# Tuning an antibody Fv against a corrinoid adenosyltransferase

The target was a corrinoid adenosyltransferase, or possibly one domain of it, from the bacterial candidate phyla. Every structure and binding outcome here was computed rather than measured.

Target sequence: MFKVYTKQGDNGFTLLPKISKKISKSDLVFEVLGTFDELGVCLGFLHTARLNDVKKVSIEVQKDLLSLGSLIISQGKISDATRKNWEKRVKELEEVIDYFQAKTDSIQSFILPGGCRESAFLHLSRVTCRRLERLVVRYIKKKKDMVFVVKYLNRLSDLLFVMARYVNKKLGFKDLIWENKA

Starting design: VH: QVQLVQSGAEVKKPGASVKVSCKASGYNFTSYNISWVRQAPGQGIEWMGWISPSFYLTNYAQKVQGRVTMTTDRSTSTAYMDLRSLRSDDTAVYYCARLPFFGGDSEDEEEYEDVWGQGTTVTVSS VL: DVVMTQSPLSLPVTLGQPASISCRSSQSLVHSDGDMALNWFQQRPGQSPRRLIYKASNRSSGVPDRFSGSGSGTDFTLKISRVEAEDVGFYYCMQGLSLTSTFGGGTKVEIK

The two are predicted to dock like this:
């Protein structure tokens, strides 16, 4: 039995889901879980995306984020089968990145995040994902069996970038180019 | 025990449509892309496209773009290829195959194990 | 699209002798990670194709060691060190860069 909110949080301790032991309320684990949740919410804006492939990918990523969030707080060892499945999932993300990359124009300048609504939400998701990656790196420290979570988030931020460029192109919005003037 | 079993042969007239099914068993259907190829009589293999059951993405060969729709049904572990506006030069044996998603790389040899359906002969004649 | 050109189109061989099949692509097949996105397939008479070689040089599981692949960039070779009777059939190279797969025109290997 566990509680998310209890008066025990007033002492700087609270109960984790699936764990009966008290942990600090300011513990990094709550920042990690909260940021997983925040990223999922950001991707939720894409459920009404005007491009079906963007909507479908976003939903499957949300499912992945729920699974990764649950996995990262588990106290047991990660089985070899689970690790291999997620390493395969990281490779699948790379293939999805290539899918969207090939449907965008080559660009060699910095862009200003924005454009259509979908692109703006994808960029918001991208920077949230980058923050989550940093938190997860701190949380797992040197745990070798969880490195795939960092790999996933790293690839996800790249995917969100290319998807943001893709939606602008497909919906007729230009990426705003920033050029460093001499 | 990994298998892809395709639907039976079809005879169609020009202008009709054909929908070939490809039922997968013995593995996690959503973990691998399904590719479709065809082989006209006496000809080599022509790639038609692929579908990702995992992300619901499709990519079609330019020659059939606009006439082909590939779908999956996760609940039955079945992939479908629907080819419309048939012409006599669509006469071929159509194969589904479990192939690695192209453009990535894997350190695991299992990513490169392919499985092929038995083929479905589609004949388009007036 | 990437064009894959095989040669020869027909390759009669004597049992026990080596065979060599060439494949050339119109574009470099070097993937961003440095690996070659080139595969070789065998299709025996009346059968579905099967993969022999992936990443230009790696044998698939269960493929005899008499089959070997080599090459890089745009030029690739499949070799059979000693042809056996069961090696009769068609051989195809296939490029596997991200969006499309294209097959070479095929090479018929037959015993003369």
């Amino acid at each position: 039995m566990f509680k998310v909110y209890t008066k025990q949080g007033d002492n700087g301790f609270t109960l984790l889901p699936k764990i009966s032991k008290k942990i600090s309320k300011s513990d990094l684990v709550f920042e990690v879980l909260g940021t997983f949740d925040e990223l999922g919410v950001c991707l939720g804006f894409l459920h009404t995306a005007r491009l079906n492939d963007v909507k479908k990918v976003s939903i499957e990523v949300q499912k992945d984020l729920l699974s990764l969030g649950s996995l990262i707080i588990s106290q047991g060892k990660i089985s070899d089968a689970t690790r291999k499945n997620w390493e395969k999932r990281v490779k699948e993300l790379e293939e999805v990145i290539d899918y969207f990359q090939a449907k965008t124009d080559s660009i060699q300048s910095f862009i200003l995040p924005g454009g259509c609504r979908e692109s703006a939400f994808l960029h918001l998701s991208r920077v949230t994902c980058r923050r989550l990656e940093r938190l997860v790196v701190r949380y797992i420290k040197k745990k070798k069996d969880m490195v795939f979570v960092v790999k996933y988030l790293n690839r996800l931020s790249d995917l969100l970038f290319v998807m943001a460029r893709y939606v602008n192109k497909k919906l007729g919005f230009k990426d705003l180019i920033w050029e460093n003037k001499a | 025990q990994v298998q892809l079993v395709q639907s039976g042969a079809e005879v169609k007239k020009p202008g009709a449509s054909v929908k070939v099914s490809c039922k997968a068993s013995g593995y996690n259907f959503t973990s691998y892309n399904i590719s479709w190829v065809r082989q006209a009589p006496g000809q080599g293999i022509e790639w038609m496209g692929w579908i990702s059951p995992s992300f619901y993405l499709t990519n079609y060969a330019q020659k059939v773009q606009g006439r082909v729709t590939m779908t999956t049904d996760r609940s039955t572990s079945t992939a479908y290829m629907d080819l419309r506006s048939l012409r006599s030069d669509d006469t071929a044996v159509y194969y589904c195959a479990r192939l690695p998603f192209f453009g990535g790389d894997s350190e695991d040899e299992e990513e490169y194990e392919d499985v092929w359906g038995q083929g479905t002969t589609v004949t388009v004649s007036s | 699209d990437v064009v894959m050109t095989q040669s020869p189109l027909s390759l009669p061989v004597t049992l026990g002798q080596p065979a060599s099949i060439s494949c050339r692509s119109s574009q470099s097949l070097v993937h961003s990670d440095g690996d070659m996105a080139l595969n070789w397939f065998q299709q025996r008479p009346g059968q579905s194709p099967r993969r022999l070689i992936y990443k230009a040089s790696n044998r698939s599981s269960g493929v005899p060691d008499r089959f070997s692949g080599s090459g890089s960039g745009t030029d690739f070779t499949l070799k059979i060190s000693r042809v056996e009777a069961e090696d009769v059939g068609f051989y195809y190279c296939m490029q596997g860069l991200s969006l499309t797969s294209t097959f070479g025109g095929g090479t018929k290997v037959e015993i003369k």

Binder residues carry HC (heavy chain) or LC (light chain), and unprefixed residues belong to the target. Numbering is sequential along each chain, with no antibody scheme.

The starting Fv sat against target helices. In CDR-H2, HC F55 packed on V57, E60, R89, E92 and V96, while HC L57 met D53, V57, V96 and Y99. HC W50 and LC L99 also leaned on Y99. Salt bridges joined HC R74 to E60 and HC E111 to K88. Each mutant was compared with the parent sequence, meaning the best design up to that point.

## 1. HC S54D + HC Y56F

If HC S54D + HC Y56F were made, binding would probably be severely compromised. In the parent sequence, HC S54 hydrogen-bonded to R89 and HC Y56 rested on K56, but the mutant could not be placed reliably. Aspartate may have been repelled by nearby E60 and E92, although the lost tyrosine hydroxyl could also have mattered.

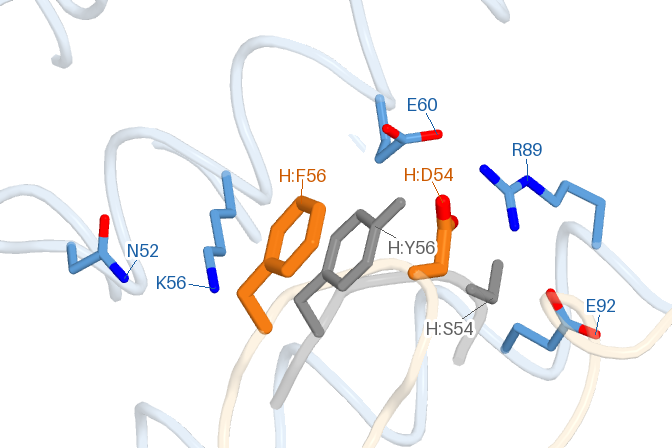
HC S54D + HC Y56F laid onto the parent's pose near K56, E60, R89 and E92, with old side chains gray, new ones orange and target residues blue. These views use one predicted model apiece and draw its polar contacts as dashes; the discussion ignores those that don't recur across predictions.

## 2. HC F55R

The predicted binding call for HC F55R was a heavy loss. The CDR-H2 phenyl ring had covered V57, V96 and neighboring side chains, and no convincing pose emerged with arginine. Burying a charge against valines is costly, which suggests this spot needed a nonpolar group.

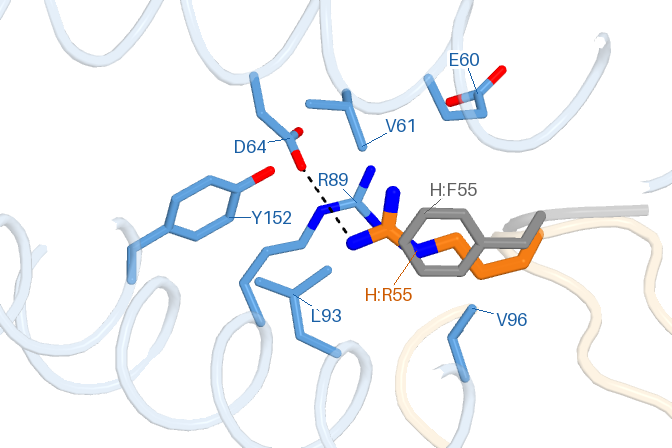
HC F55R beside E60, R89, L93 and V96.

## 3. HC G103P

Predicted affinity stayed about flat with HC G103P. The CDR-H3 glycine had made no lasting contact, and proline only grazed K91 and E94. HC R74 no longer lay near the like-charged K63, without evident benefit. The parent sequence was kept.

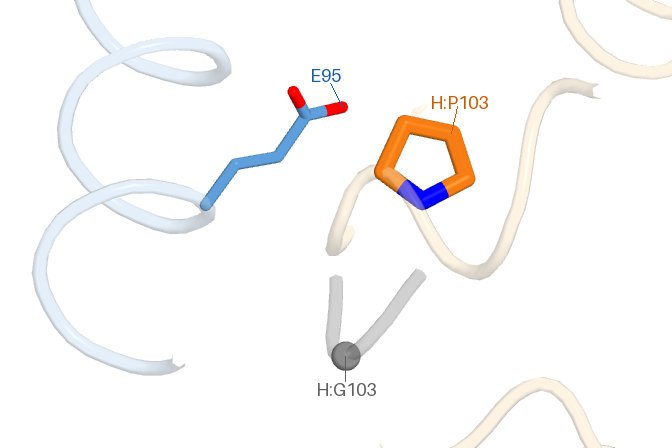
HC G103P near E95, with the old binder laid onto the new pose.

## 4. HC S31Q

HC S31Q seemed to help predicted binding. In CDR-H1, serine had offered a backbone hydrogen bond to K88. Glutamine kept it, packed against K88 and hydrogen-bonded to N85, so the longer polar side chain probably helped through its reach. This mutant became the parent sequence.

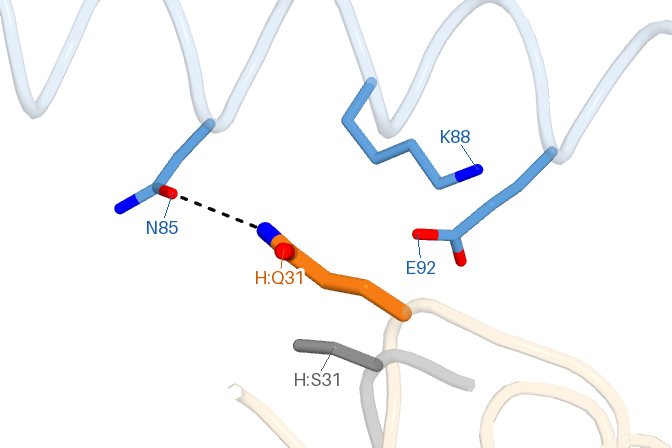
HC S31Q with N85, K88 and E92.

## 5. HC T30D + HC S54K

HC T30D + HC S54K was likely a major setback. HC T30 had brushed E92, and HC S54 had bonded to both R89 and E92. The mutant gave no dependable pose. An aspartate near E92 may have been repelled, but the paired swaps left neither individually to blame.

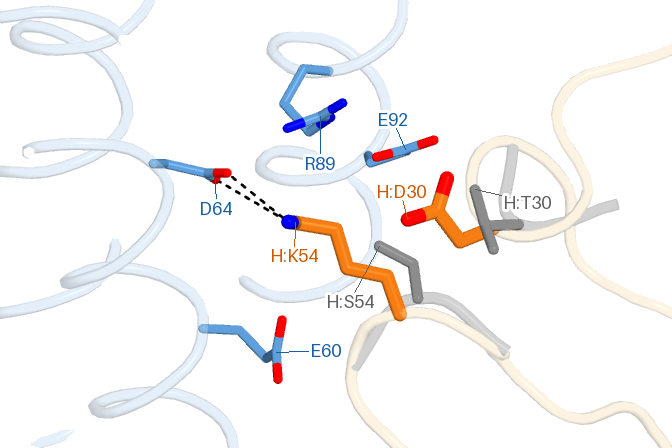
HC T30D + HC S54K among E60, D64, R89 and E92.

## 6. HC S106T + HC E111A

With HC S106T + HC E111A, binding would probably be weakened. In CDR-H3, threonine lost serine's faint touch on K91, and alanine removed the salt bridge to K88. The HC Q31 backbone bond and HC Y32 packing at K88 also disappeared. A looser grip on that lysine was the likeliest cause.

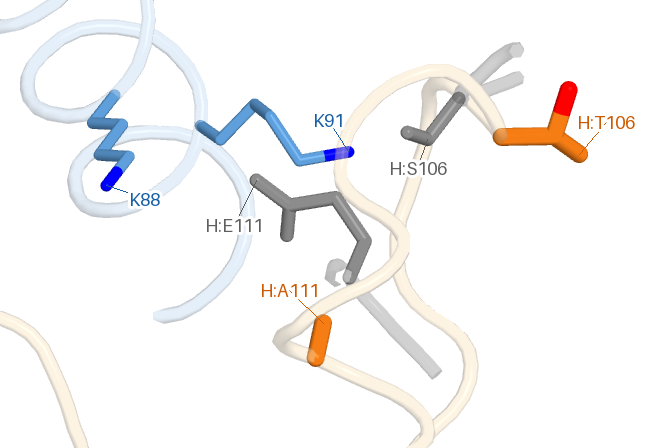
HC S106T + HC E111A near K88 and K91.

## 7. HC S54G + HC F102K

The computed call for HC S54G + HC F102K was a gain. Glycine replaced serine's bonds to R89 and E92 with a backbone bond to R89, and HC Y56 gained packing on E60. In CDR-H3, HC F102 had skimmed D98, whereas lysine found no regular partner. The loop may have seated better, or lysine may have suited the acidic surroundings. Both swaps were carried forward.

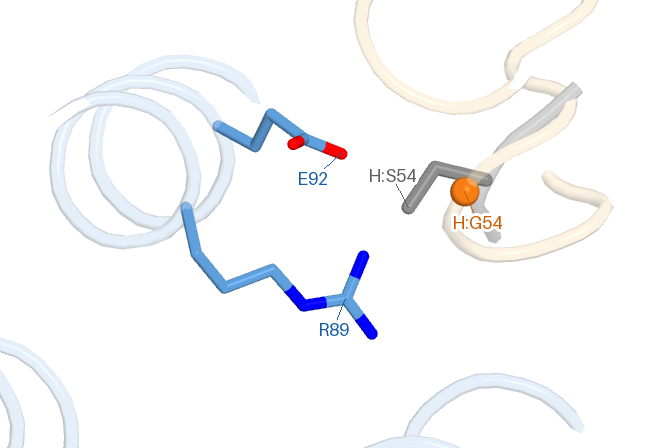
HC S54G beside R89 and E92.

## 8. HC W50F + HC F55G

Predicted affinity fell steeply with HC W50F + HC F55G. HC W50 had lain against Y99, and HC F55 had covered the patch around V57, L93 and V96. Shrinking both left no credible pose, probably because too much nonpolar packing was removed.

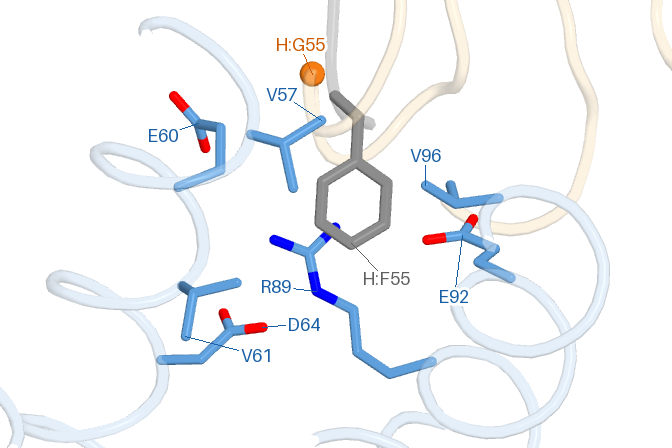
HC F55G facing V57, E60, E92 and V96.

## 9. HC L57Y

HC L57Y seemed to hurt predicted binding badly. Leucine had fitted among D53, V57, V96 and Y99, and with tyrosine the binding position became uncertain. A larger, rigid ring with a polar tip was probably a poor match for this mostly nonpolar niche.

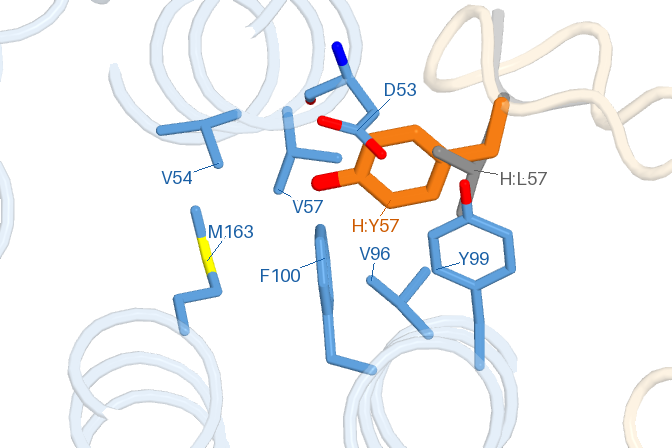
HC L57Y laid onto the parent's pose among D53, V57, V96, Y99 and F100.

## 10. HC N28G + HC N59Q + LC L99K

HC N28G + HC N59Q + LC L99K was likely a step backward. The HC swaps gave up marginal touches on N85 and K103. In CDR-L3, leucine's packing on Y99 gave way to a lysine salt bridge with E95, and HC N33 also bonded to E95. Exposed polar contacts compete with water, so these may not have repaid the lost packing.

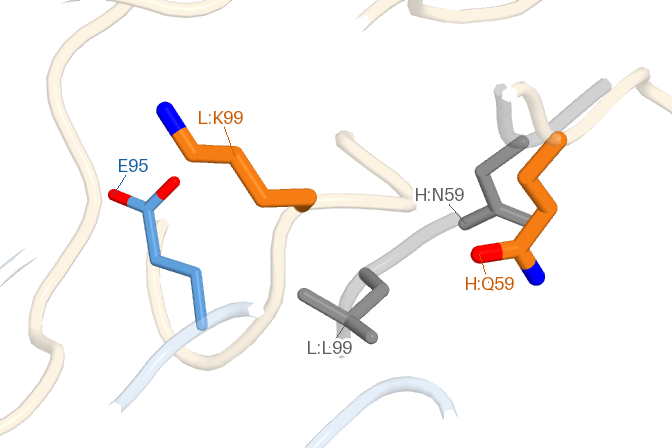
LC L99K + HC N59Q with E95, the old binder laid onto the new pose.

## 11. HC F55Q + HC Y56F + HC T58N

If HC F55Q + HC Y56F + HC T58N were introduced, binding would probably suffer greatly. The original residues had, respectively, covered the valine patch, packed on E60 and grazed Y99. No trustworthy pose remained. Losing the HC F55 ring was the leading suspect, given mutant 2, though the other swaps could have contributed.

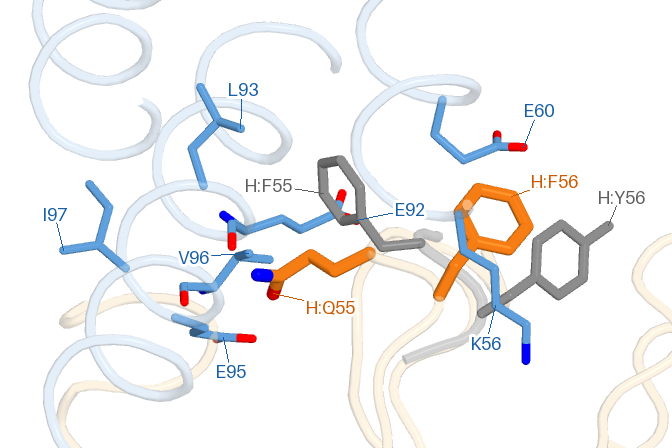
HC F55Q + HC Y56F laid onto the parent's pose near K56, E60, L93 and V96.

## 12. HC N28Y + HC D105Y + HC D108Q

The predicted call for HC N28Y + HC D105Y + HC D108Q was essentially no change. HC position 28 still only brushed N85, and HC position 108 stayed free. HC D105 had skimmed K91 and E94, whereas tyrosine packed on E94, I97, R155 and D158 and hydrogen-bonded to D98 and D158. The contacts did not explain why this brought no benefit, and the swaps were dropped.

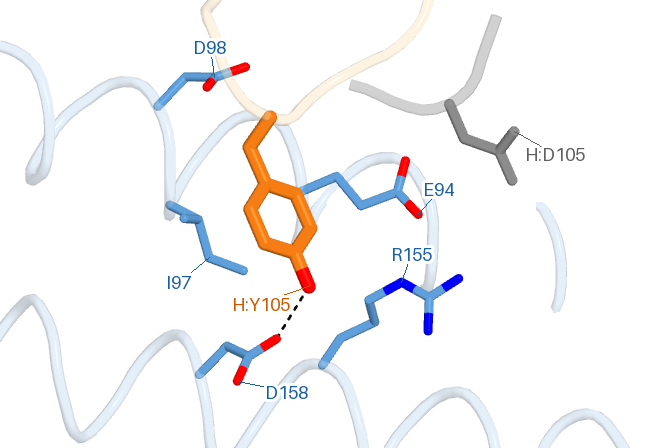
HC D105Y with E94, I97, D98, R155 and D158, the old binder laid onto the new pose.

## 13. HC L99W + LC G96D

Predicted affinity rose with HC L99W + LC G96D. Neither position, in CDR-H3 and CDR-L3 respectively, held a steady target contact before or after. Elsewhere, HC F101 gained packing on E92, HC K102 a backbone bond to E95, and HC E111 a salt bridge to K91, while HC Y32 left K88 and HC Y56 left E60. The swaps may have repositioned CDR-H3 indirectly, and both entered the parent sequence.

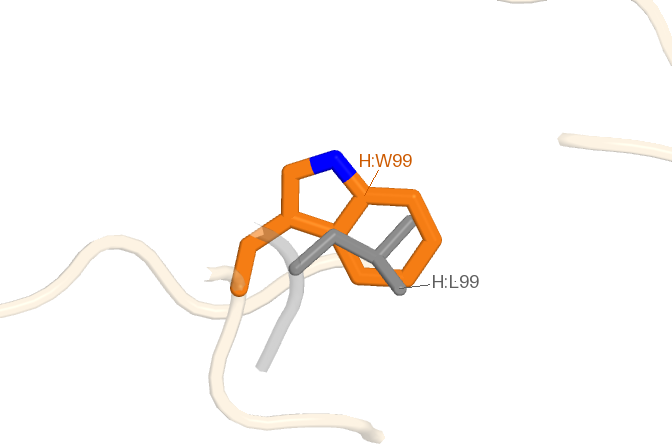
HC L99W, with no target residue close enough to draw.

## 14. HC G103Y

HC G103Y seemed to matter little for predicted binding. Where glycine had made no lasting contact, tyrosine packed on E95 and D98 and hydrogen-bonded to D98. As with proline, this position appeared tolerant, and the swap was not kept here.

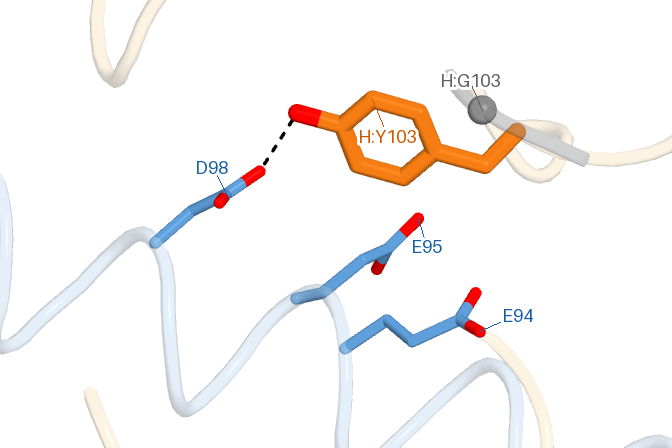
HC G103Y against E94, E95 and D98.

## 15. HC Q31N + HC F101R

HC Q31N + HC F101R was likely a wash. Asparagine still packed on K88 but bonded to E92 instead of N85. Arginine kept phenylalanine's packing on K91 and E95, lost E92 and formed a salt bridge with E95, while HC K102 lost its backbone bond there. These trades apparently balanced, and the parent sequence stayed.

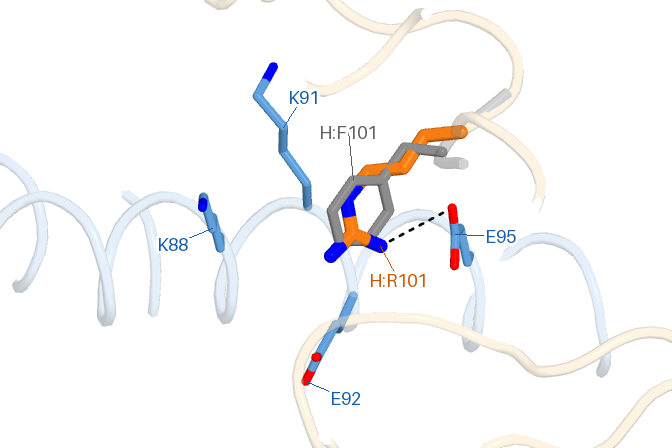
HC F101R among K88, K91, E92 and E95.

## 16. HC G54K + HC G103Y + HC D114N

With HC G54K + HC G103Y + HC D114N, binding would probably be improved. Lysine replaced glycine's backbone bond to R89 with salt bridges to E60 and D64, and packed on E92 and the like-charged R89. Tyrosine again bonded to D98, while HC position 114 stayed off the target. HC T30 and HC S52 gained bonds to R89 and E92 respectively, and HC Q31 let go of N85.

Since HC G103Y alone had changed little, lysine was a plausible contributor, though it was not isolated. Its poor showing in mutant 5 may have reflected HC T30D or the different parent. All three swaps were kept.

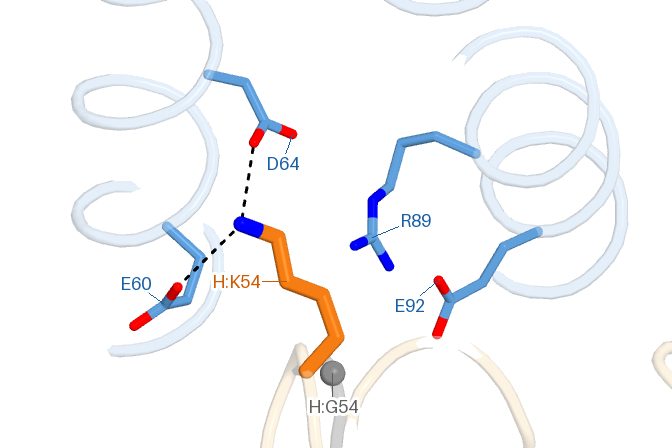
HC G54K among E60, D64, R89 and E92.

## 17. HC L57F + HC Y103Q + HC E111D

The computed call for HC L57F + HC Y103Q + HC E111D was a large loss. Leucine had nestled against V57, V96, Y99 and F100, tyrosine had bonded to D98, and glutamate had paired with K88. The mutant had no reliable pose. Crowding at HC position 57 would fit mutant 9, but the shorter acid or the missing tyrosine could have added to it.

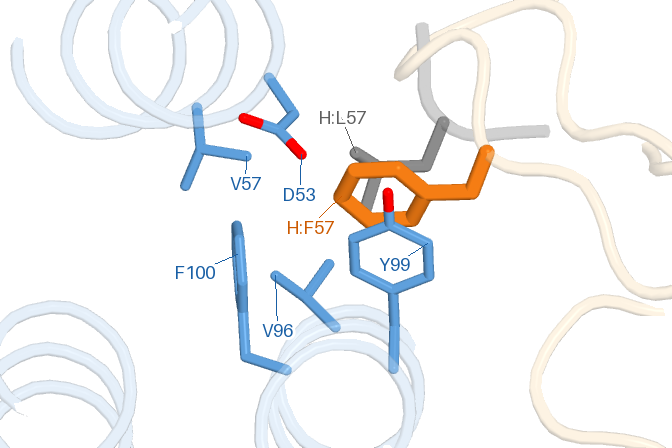
HC L57F among D53, V57, V96, Y99 and F100.

## The best design

Mutant 16 was the best overall, with a confidently modelled interface and far better predicted binding than the start. It carried HC S31Q + HC S54K + HC L99W + HC F102K + HC G103Y + HC D114N + LC G96D.

Final design: VH: QVQLVQSGAEVKKPGASVKVSCKASGYNFTQYNISWVRQAPGQGIEWMGWISPKFYLTNYAQKVQGRVTMTTDRSTSTAYMDLRSLRSDDTAVYYCARWPFKYGDSEDEEEYENVWGQGTTVTVSS VL: DVVMTQSPLSLPVTLGQPASISCRSSQSLVHSDGDMALNWFQQRPGQSPRRLIYKASNRSSGVPDRFSGSGSGTDFTLKISRVEAEDVGFYYCMQDLSLTSTFGGGTKVEIK

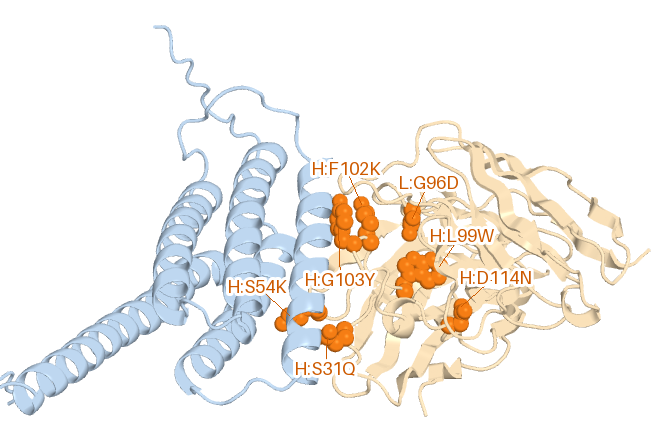
The final complex, with the target pale blue, the binder pale orange and side chains that differ from the start as orange spheres.

## What this target wants

The predictions favored a nonpolar core in CDR-H2: phenylalanine at HC 55 over V57, L93 and V96, and leucine at HC 57 against V96, Y99 and F100. Every mutant that altered either fared far worse. Leucine at LC 99 extended the packing on Y99.

Around that core, they favored matched polar partners: lysine at HC 54 for E60 and D64, glutamine at HC 31 and glutamate at HC 111 for K88, and CDR-H3 contacts with E95 and D98. Most of this support came from combined swaps.

They argued against charged, polar or tiny residues at HC 55 and aromatic rings at HC 57. Less certainly, they disfavored aspartate at HC 30 or HC 54 and the loss of the HC Y56 hydroxyl. Extra contacts from HC 103 or HC 105 were not enough to raise predicted binding.